The target is Immunity protein 70 from Lachnospiraceae, possibly a single domain of it.

Target sequence: MELYLAKTLDGMKKYGPIYDLSMEPAERVESYQFGFEENEWLLDNVIDGINAECDTLLDDGDYDFISADKCKALKDYLKKMDKSMIPSEYHEVIQKLIEFSDKAIEYGTGMAIDL

Starting minibinder: QRRREEEESRRLRERREVLARQAGGGSEEVYEEAYSVYDEAEAAGLEAERVALLEVLRVAKRALVRYMRAQQ

Backbone model:
């Protein structure tokens, strides 16, 4: 399970609104790996809210690309989460989601989530 | 006013049914059109149709991602 952040989209193939970031080199795409327990917790507690707020189609065992124009809503949603309700072992993946959404806005690109 | 809403709902449902039959093919155009019809349903406040279109969108997106990765 991985997060991807595009530093650039130049030269990447676009399939409808989707870029596949998973095969790109590190100079073009930053990645963050997370485990099964983080994946399950995100699916149970976070993903439905992201889909509702950001008009995304995130799902278990699937990949979605989130363009920069959706990343403000994503960042705002994640920052509104009550951190006292987040177990400490999931703080890192939430912080990475926030970091990647913020950088996607800065770069004018996007990010992807592979669950 | 009610007639207009009913006609628009029927038109969007008919388009959704065509898209649903095509959704598994991995077509970029089908996914983009499904998203466009979803936006129309949302703008019109047609909640039942919007929810039904989410299922079509999910199928179309998964098929497109599968197609995209097979091109490697």

All structures here, and the effects of all mutations, are computed predictions rather than measurements.

The first variant is E28->R/L57->N. Binder E28, in helix 2, rests against target Y15 and hydrogen bonds to the backbone of G16, while binder L57, in helix 3, only grazes the target's own L57. The pair is predicted to bind far worse than the starting design, which remains the parent. No reliable binding mode emerges. Arginine may sit poorly near target K14, or asparagine, a weak helix former, may unsettle helix 3, but the two effects cannot be separated.

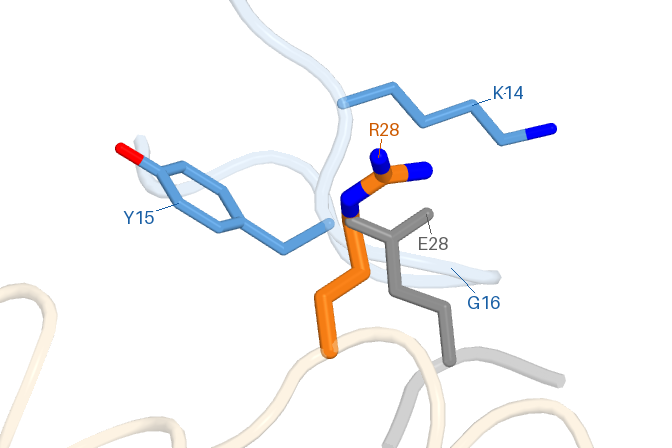
E28->R beside target K14, Y15 and G16, with the old side chain in gray, the new one in orange and target residues in blue. These views use one predicted model apiece and draw its polar contacts as dashes; only those that persist from model to model count as bonds in the text.

R62->D reverses a charge in helix 3. The binder's arginine forms a salt bridge with target D59, hydrogen bonds to the backbone of D60 and lies against target D62. The mutation is expected to reduce affinity and is dropped. The variant's placement is uncertain, but a carboxylate facing a loop with three aspartates is a likely source of repulsion.

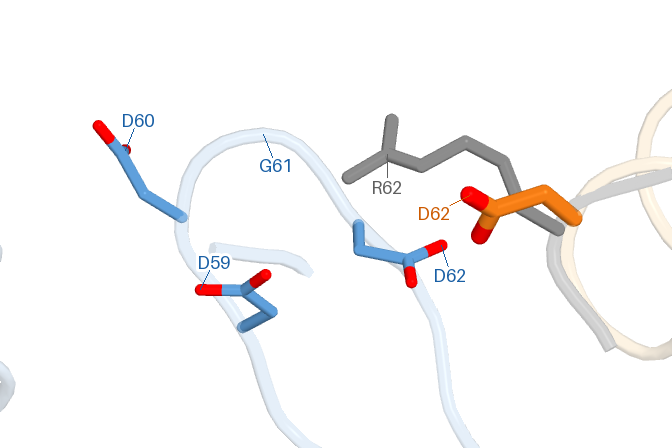
R62->D with target D59, D60, G61 and D62.

In Y31->P/L54->T, the binder's helix 2 tyrosine starts out packed on target P17, I18 and L57, and its helix 3 leucine just brushes target L57. Predicted binding is much worse, so neither mutation is kept. The complex no longer takes a dependable shape. Proline removes the aromatic ring and a backbone hydrogen bond within the helix, which makes it the stronger suspect, although threonine could also weaken the fold.

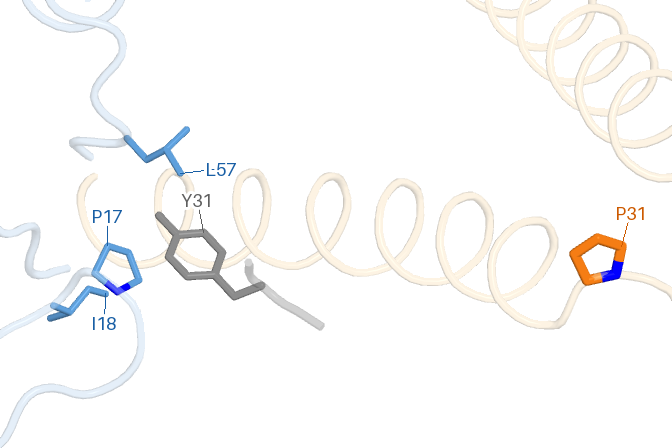
Y31->P near target P17, I18 and L57, with the variant superimposed on the earlier design's pose.

Next comes Y38->A/R69->Q. Binder Y38 in helix 2 makes only glancing contact with target D55, whereas R69 in helix 3 pairs with target D20 and D114 and leans on Y63. This variant is predicted to bind worse, and the parent stands. Its docking is unresolved. Neutral glutamine cannot replace the salt bridges, a plausible cost, but losing the bulk of Y38 may contribute too.

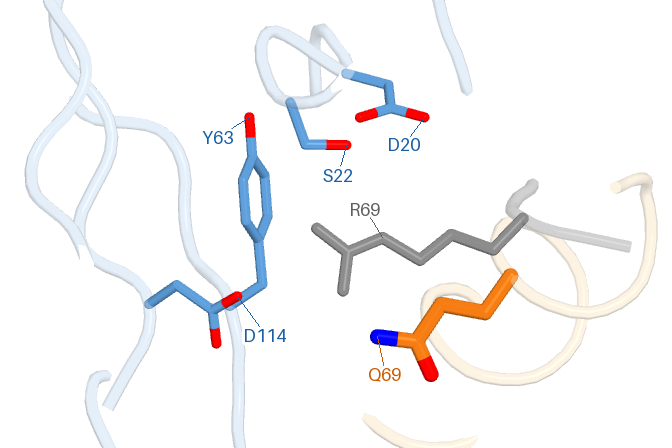
R69->Q among target D20, S22, Y63 and D114.

E28->V changes only the binder glutamate that touches target Y15 and the G16 backbone. Expected affinity is essentially unchanged, and the parent keeps E28. Valine gives up the hydrogen bond but packs against both Y15 and G16. The acid therefore seems dispensable when a small nonpolar side chain covers the same spot.

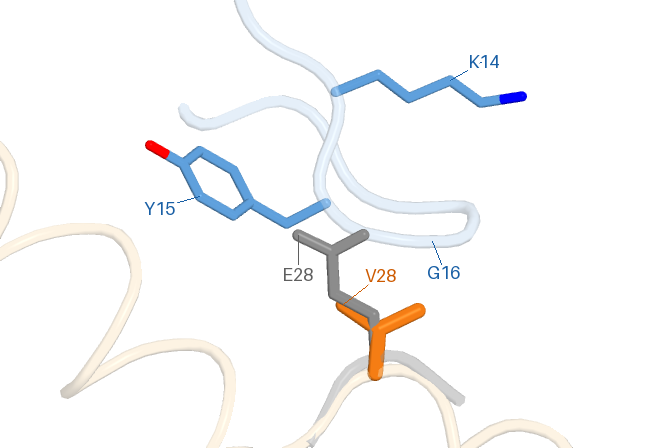
E28->V next to target K14, Y15 and G16.

Q72->R alters the binder's C-terminal residue, which hydrogen bonds to target D20 and touches M23. The variant is predicted to bind better and becomes the parent. Arginine forms a salt bridge with D20, adds a hydrogen bond to target S22 and stays against M23. Binder R69 gives up D20 and Y63 and reaches the backbone of target G61, while binder M68 leaves target I18. The gain probably comes from a long cation that serves both D20 and S22, so that the two arginines each have their own acid.

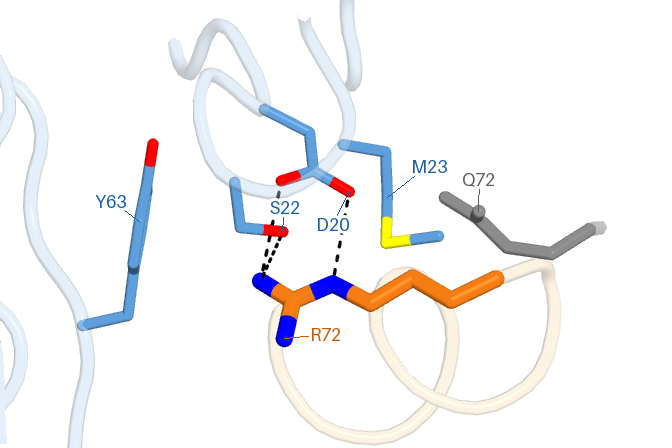
Q72->R with target D20, S22, M23 and Y63.

K61->R keeps the charge at a heavily engaged position in helix 3. The binder's lysine packs on target I18, L57 and D64, hydrogen bonds to the backbones of L57 and Y63, and pairs with D62. A large loss of affinity is predicted, and the lysine is retained. Arginine preserves the packing and pairs with target D64 instead, but makes neither backbone hydrogen bond. Binder R62 and R69 lose their bonds to the target backbone as well. The site appears to fit lysine's compact ammonium group, with a broad, flat guanidinium unable to meet the same carbonyls.

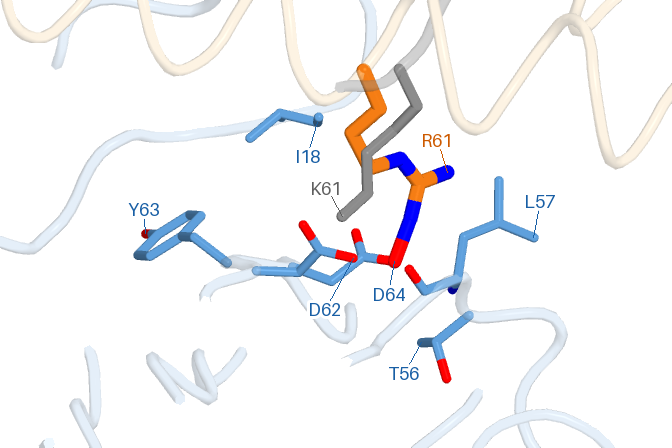
K61->R surrounded by target I18, T56, L57, D62, Y63 and D64.

Y35->D replaces a binder tyrosine in helix 2 that hydrogen bonds to target K70 and the backbone of D55. It is expected to reduce affinity and is set aside. The aspartate finds no lasting partner, and binder E28, Y31 and E32 lose their packing on target Y15, P17 and G16, respectively. A short acid facing D55 may be pushed away, loosening helix 2 along its length.

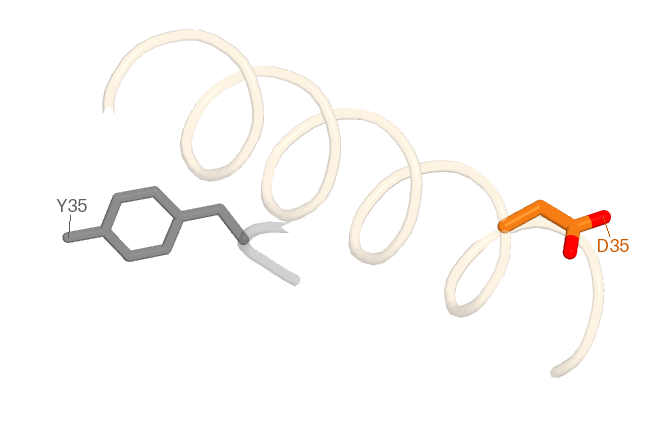
Y35->D, with the old binder superimposed on the new pose and no target residue near enough to draw.

V65->A trims a binder valine in helix 3 that sits against target Y63. The variant is predicted to bind far worse, and V65 stays. No trustworthy arrangement of the two chains is found. Alanine suits a helix well, so the likelier cost is a gap in the nonpolar packing beside Y63.

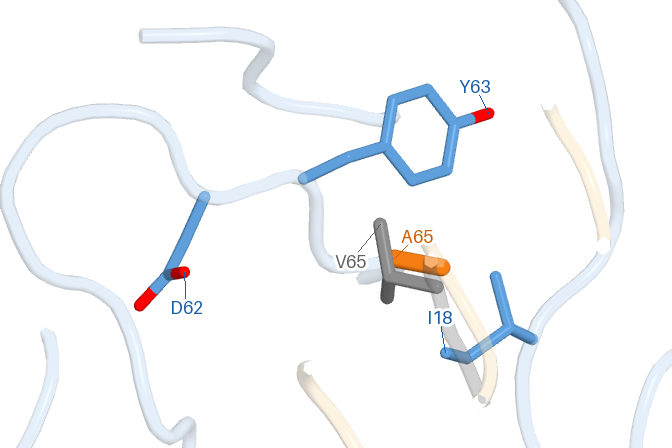
V65->A near target I18, D62 and Y63.

R72->V revisits the binder's C-terminus, where arginine engages target D20, S22 and M23. Expected affinity falls sharply, and the mutation is discarded. The modelled complex is too uncertain to read contacts from. Valine is short and can offer neither a charge nor a side-chain hydrogen bond, so it presumably loses what both glutamine and arginine provide at D20.

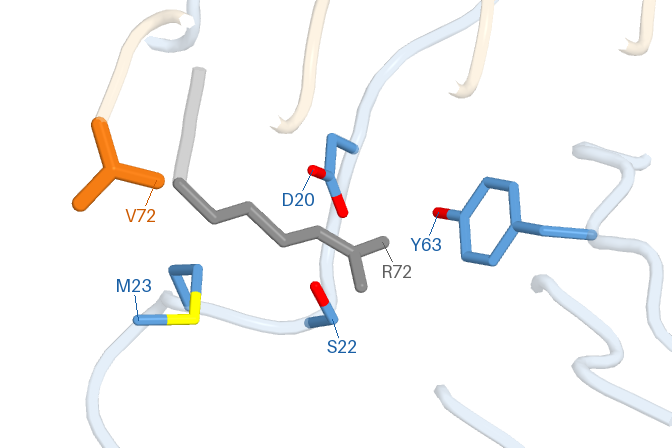
R72->V with target D20, S22, M23 and Y63.

V65->I adds one carbon to the binder valine resting on target Y63. This too is predicted to bind much worse, leaving the parent as it is. Isoleucine reaches target I18 as well as Y63, but binder K61 stops packing on target D64 and moves its salt bridge there from D62. The extra bulk may disturb the seating of the lysine. With alanine also disfavored, the space seems closely matched to valine.

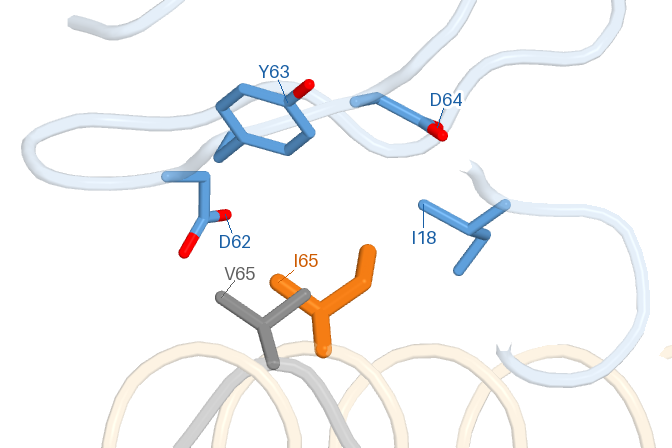
V65->I beside target I18, D62, Y63 and D64.

Y67->T removes a helix 3 ring that the binder packs on target Y15. The mutation is expected to reduce affinity greatly and is not carried forward. Threonine makes no persistent contact with the target, and binder Q71 switches from packing on Y15 to hydrogen bonding with it. That bond apparently cannot make up for the lost aromatic surface.

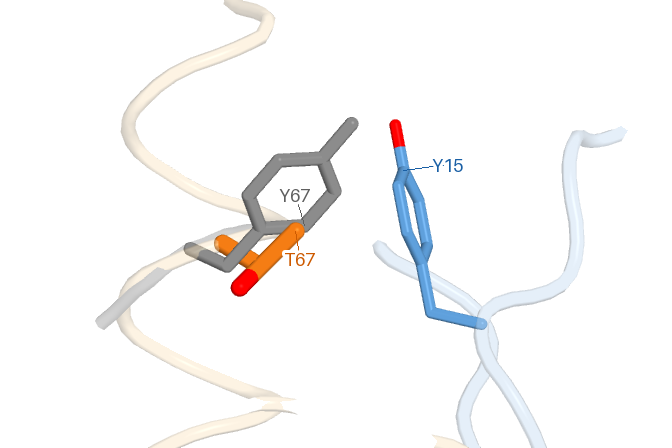
Y67->T opposite target Y15.

R62->M puts a neutral side chain in place of the binder arginine that contacts target D59, D60 and D62. It is predicted to bind about as well as the parent, which keeps R62. Methionine still lies against target D62 but has no polar link to D59 or D60. Binder K61 gains packing on target D62 and a salt bridge with D64, while binder Y35 loses its bond to target K70. The arginine's charge thus looks optional, suggesting that the earlier aspartate suffers from repulsion or short reach more than from a missing salt bridge.

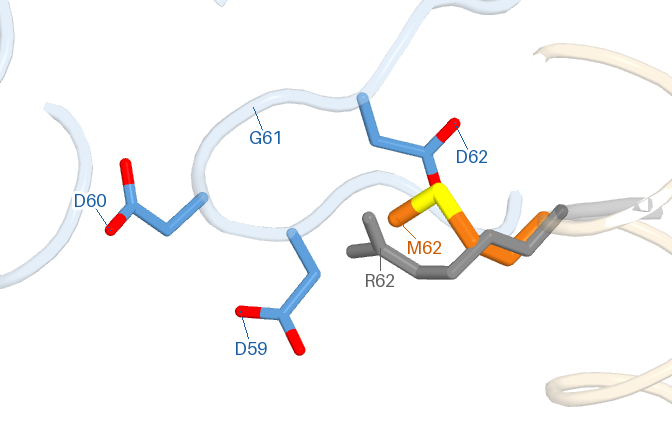
R62->M against target D59, D60, G61 and D62.

L57->I/R58->H changes two neighbors in the binder's helix 3, each in only faint contact with target L57. Together they are predicted to bind worse, and both are dropped. Isoleucine remains marginal, histidine settles against target D59, and the bond from binder Y35 to target K70 disappears. That bond is also absent with R62->M at no evident cost, so the contacts do not explain the result. Lower helix propensity, or less positive charge near an acidic loop, could be responsible.

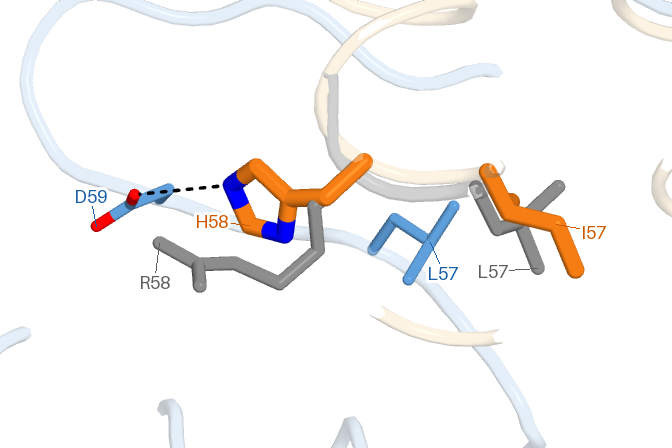
R58->H/L57->I with target L57 and D59.

E32->L mutates a binder glutamate in helix 2 that lies against target G16. The change is expected to enhance affinity, and this variant is the new parent. Leucine packs on the same glycine, binder K61 adds packing on target D62, and the Y35 bond to target K70 is again lost. The contacts shift little. Glycine leaves the target backbone exposed, and covering it with leucine probably costs less than stripping water from a carboxylate.

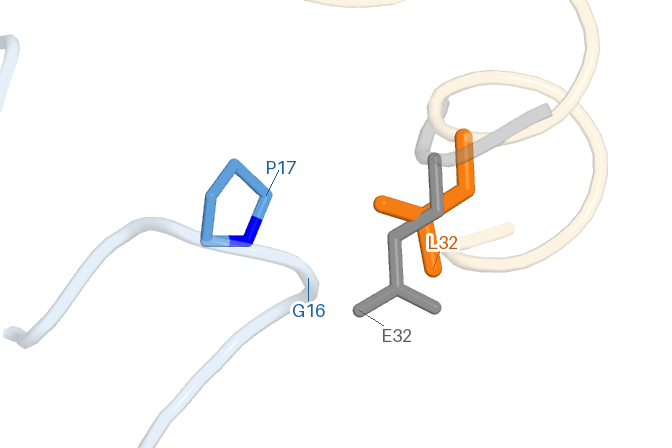
E32->L over target G16 and P17.

Y35->K/S36->A follows in helix 2. In the current parent, binder Y35 hydrogen bonds to the backbone of target D55, and S36 has no regular contact with the target. The double mutant is predicted to bind better and takes over as the parent. Lysine forms a salt bridge with D55, even as the binder's D39 comes close to that same acid, and alanine stays clear of the target. Charge pairing would fit the opposite result for aspartate at position 35, but alanine may also stabilize the helix, so the credit cannot be assigned to either alone.

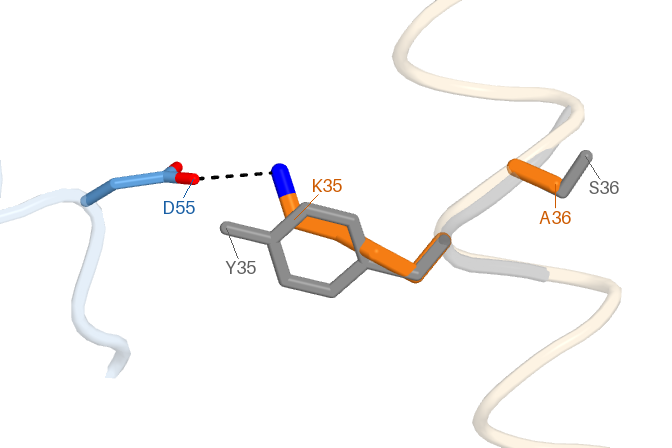
Y35->K/S36->A with target D55.

L64->D introduces an acid where the binder's helix 3 leucine packs on target Y15. Affinity is expected to drop steeply, and the leucine is kept. The prediction yields no convincing complex. Aspartate probably removes nonpolar cover from the ring and places a charge where it is poorly solvated, besides being less suited to a helix.

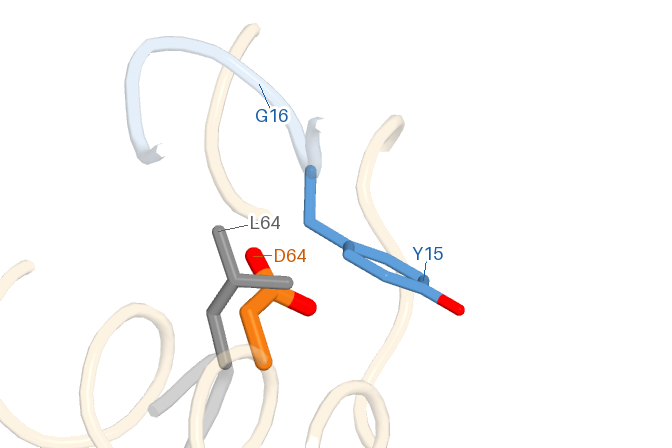
L64->D near target Y15 and G16.

The best design overall carries E32->L/Y35->K/S36->A/Q72->R. It is predicted to bind far better than the starting design, with a confidently modelled interface.

Final sequence: QRRREEEESRRLRERREVLARQAGGGSEEVYLEAKAVYDEAEAAGLEAERVALLEVLRVAKRALVRYMRAQR

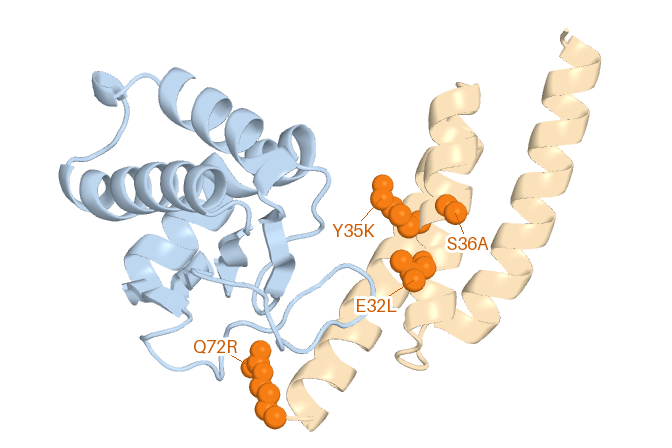
The whole final complex, with the target in pale blue, the binder in pale orange and side chains that differ from the start as orange spheres.

Against this target, the predictions favor a closely fitted helix 3. Binder position 61 calls for lysine, which reaches the backbones of target L57 and Y63 and the acids D62 and D64. Position 65 prefers valine against target Y63, with both alanine and isoleucine disfavored. Target Y15 wants substantial nonpolar cover, supplied by binder L64 and Y67 and joined by M68 and Q71. In helix 2, leucine is favored over glutamate at position 32 against target G16, and Y31 on target P17 is worth keeping, though it is mutated only as part of a pair.

Around this core, the predictions favor cations facing the target's aspartates. The clearest case is binder R72 at target D20. Binder K35 at D55 and R69 at D114 fit the pattern, with support only from double mutants. There is more freedom at position 28, which tolerates valine, and at 62, which tolerates methionine. The changes to avoid are acids at binder positions 35, 62 and 64, small side chains at 67 and 72, probably proline within helix 2, and even conservative substitutions at 61 and 65.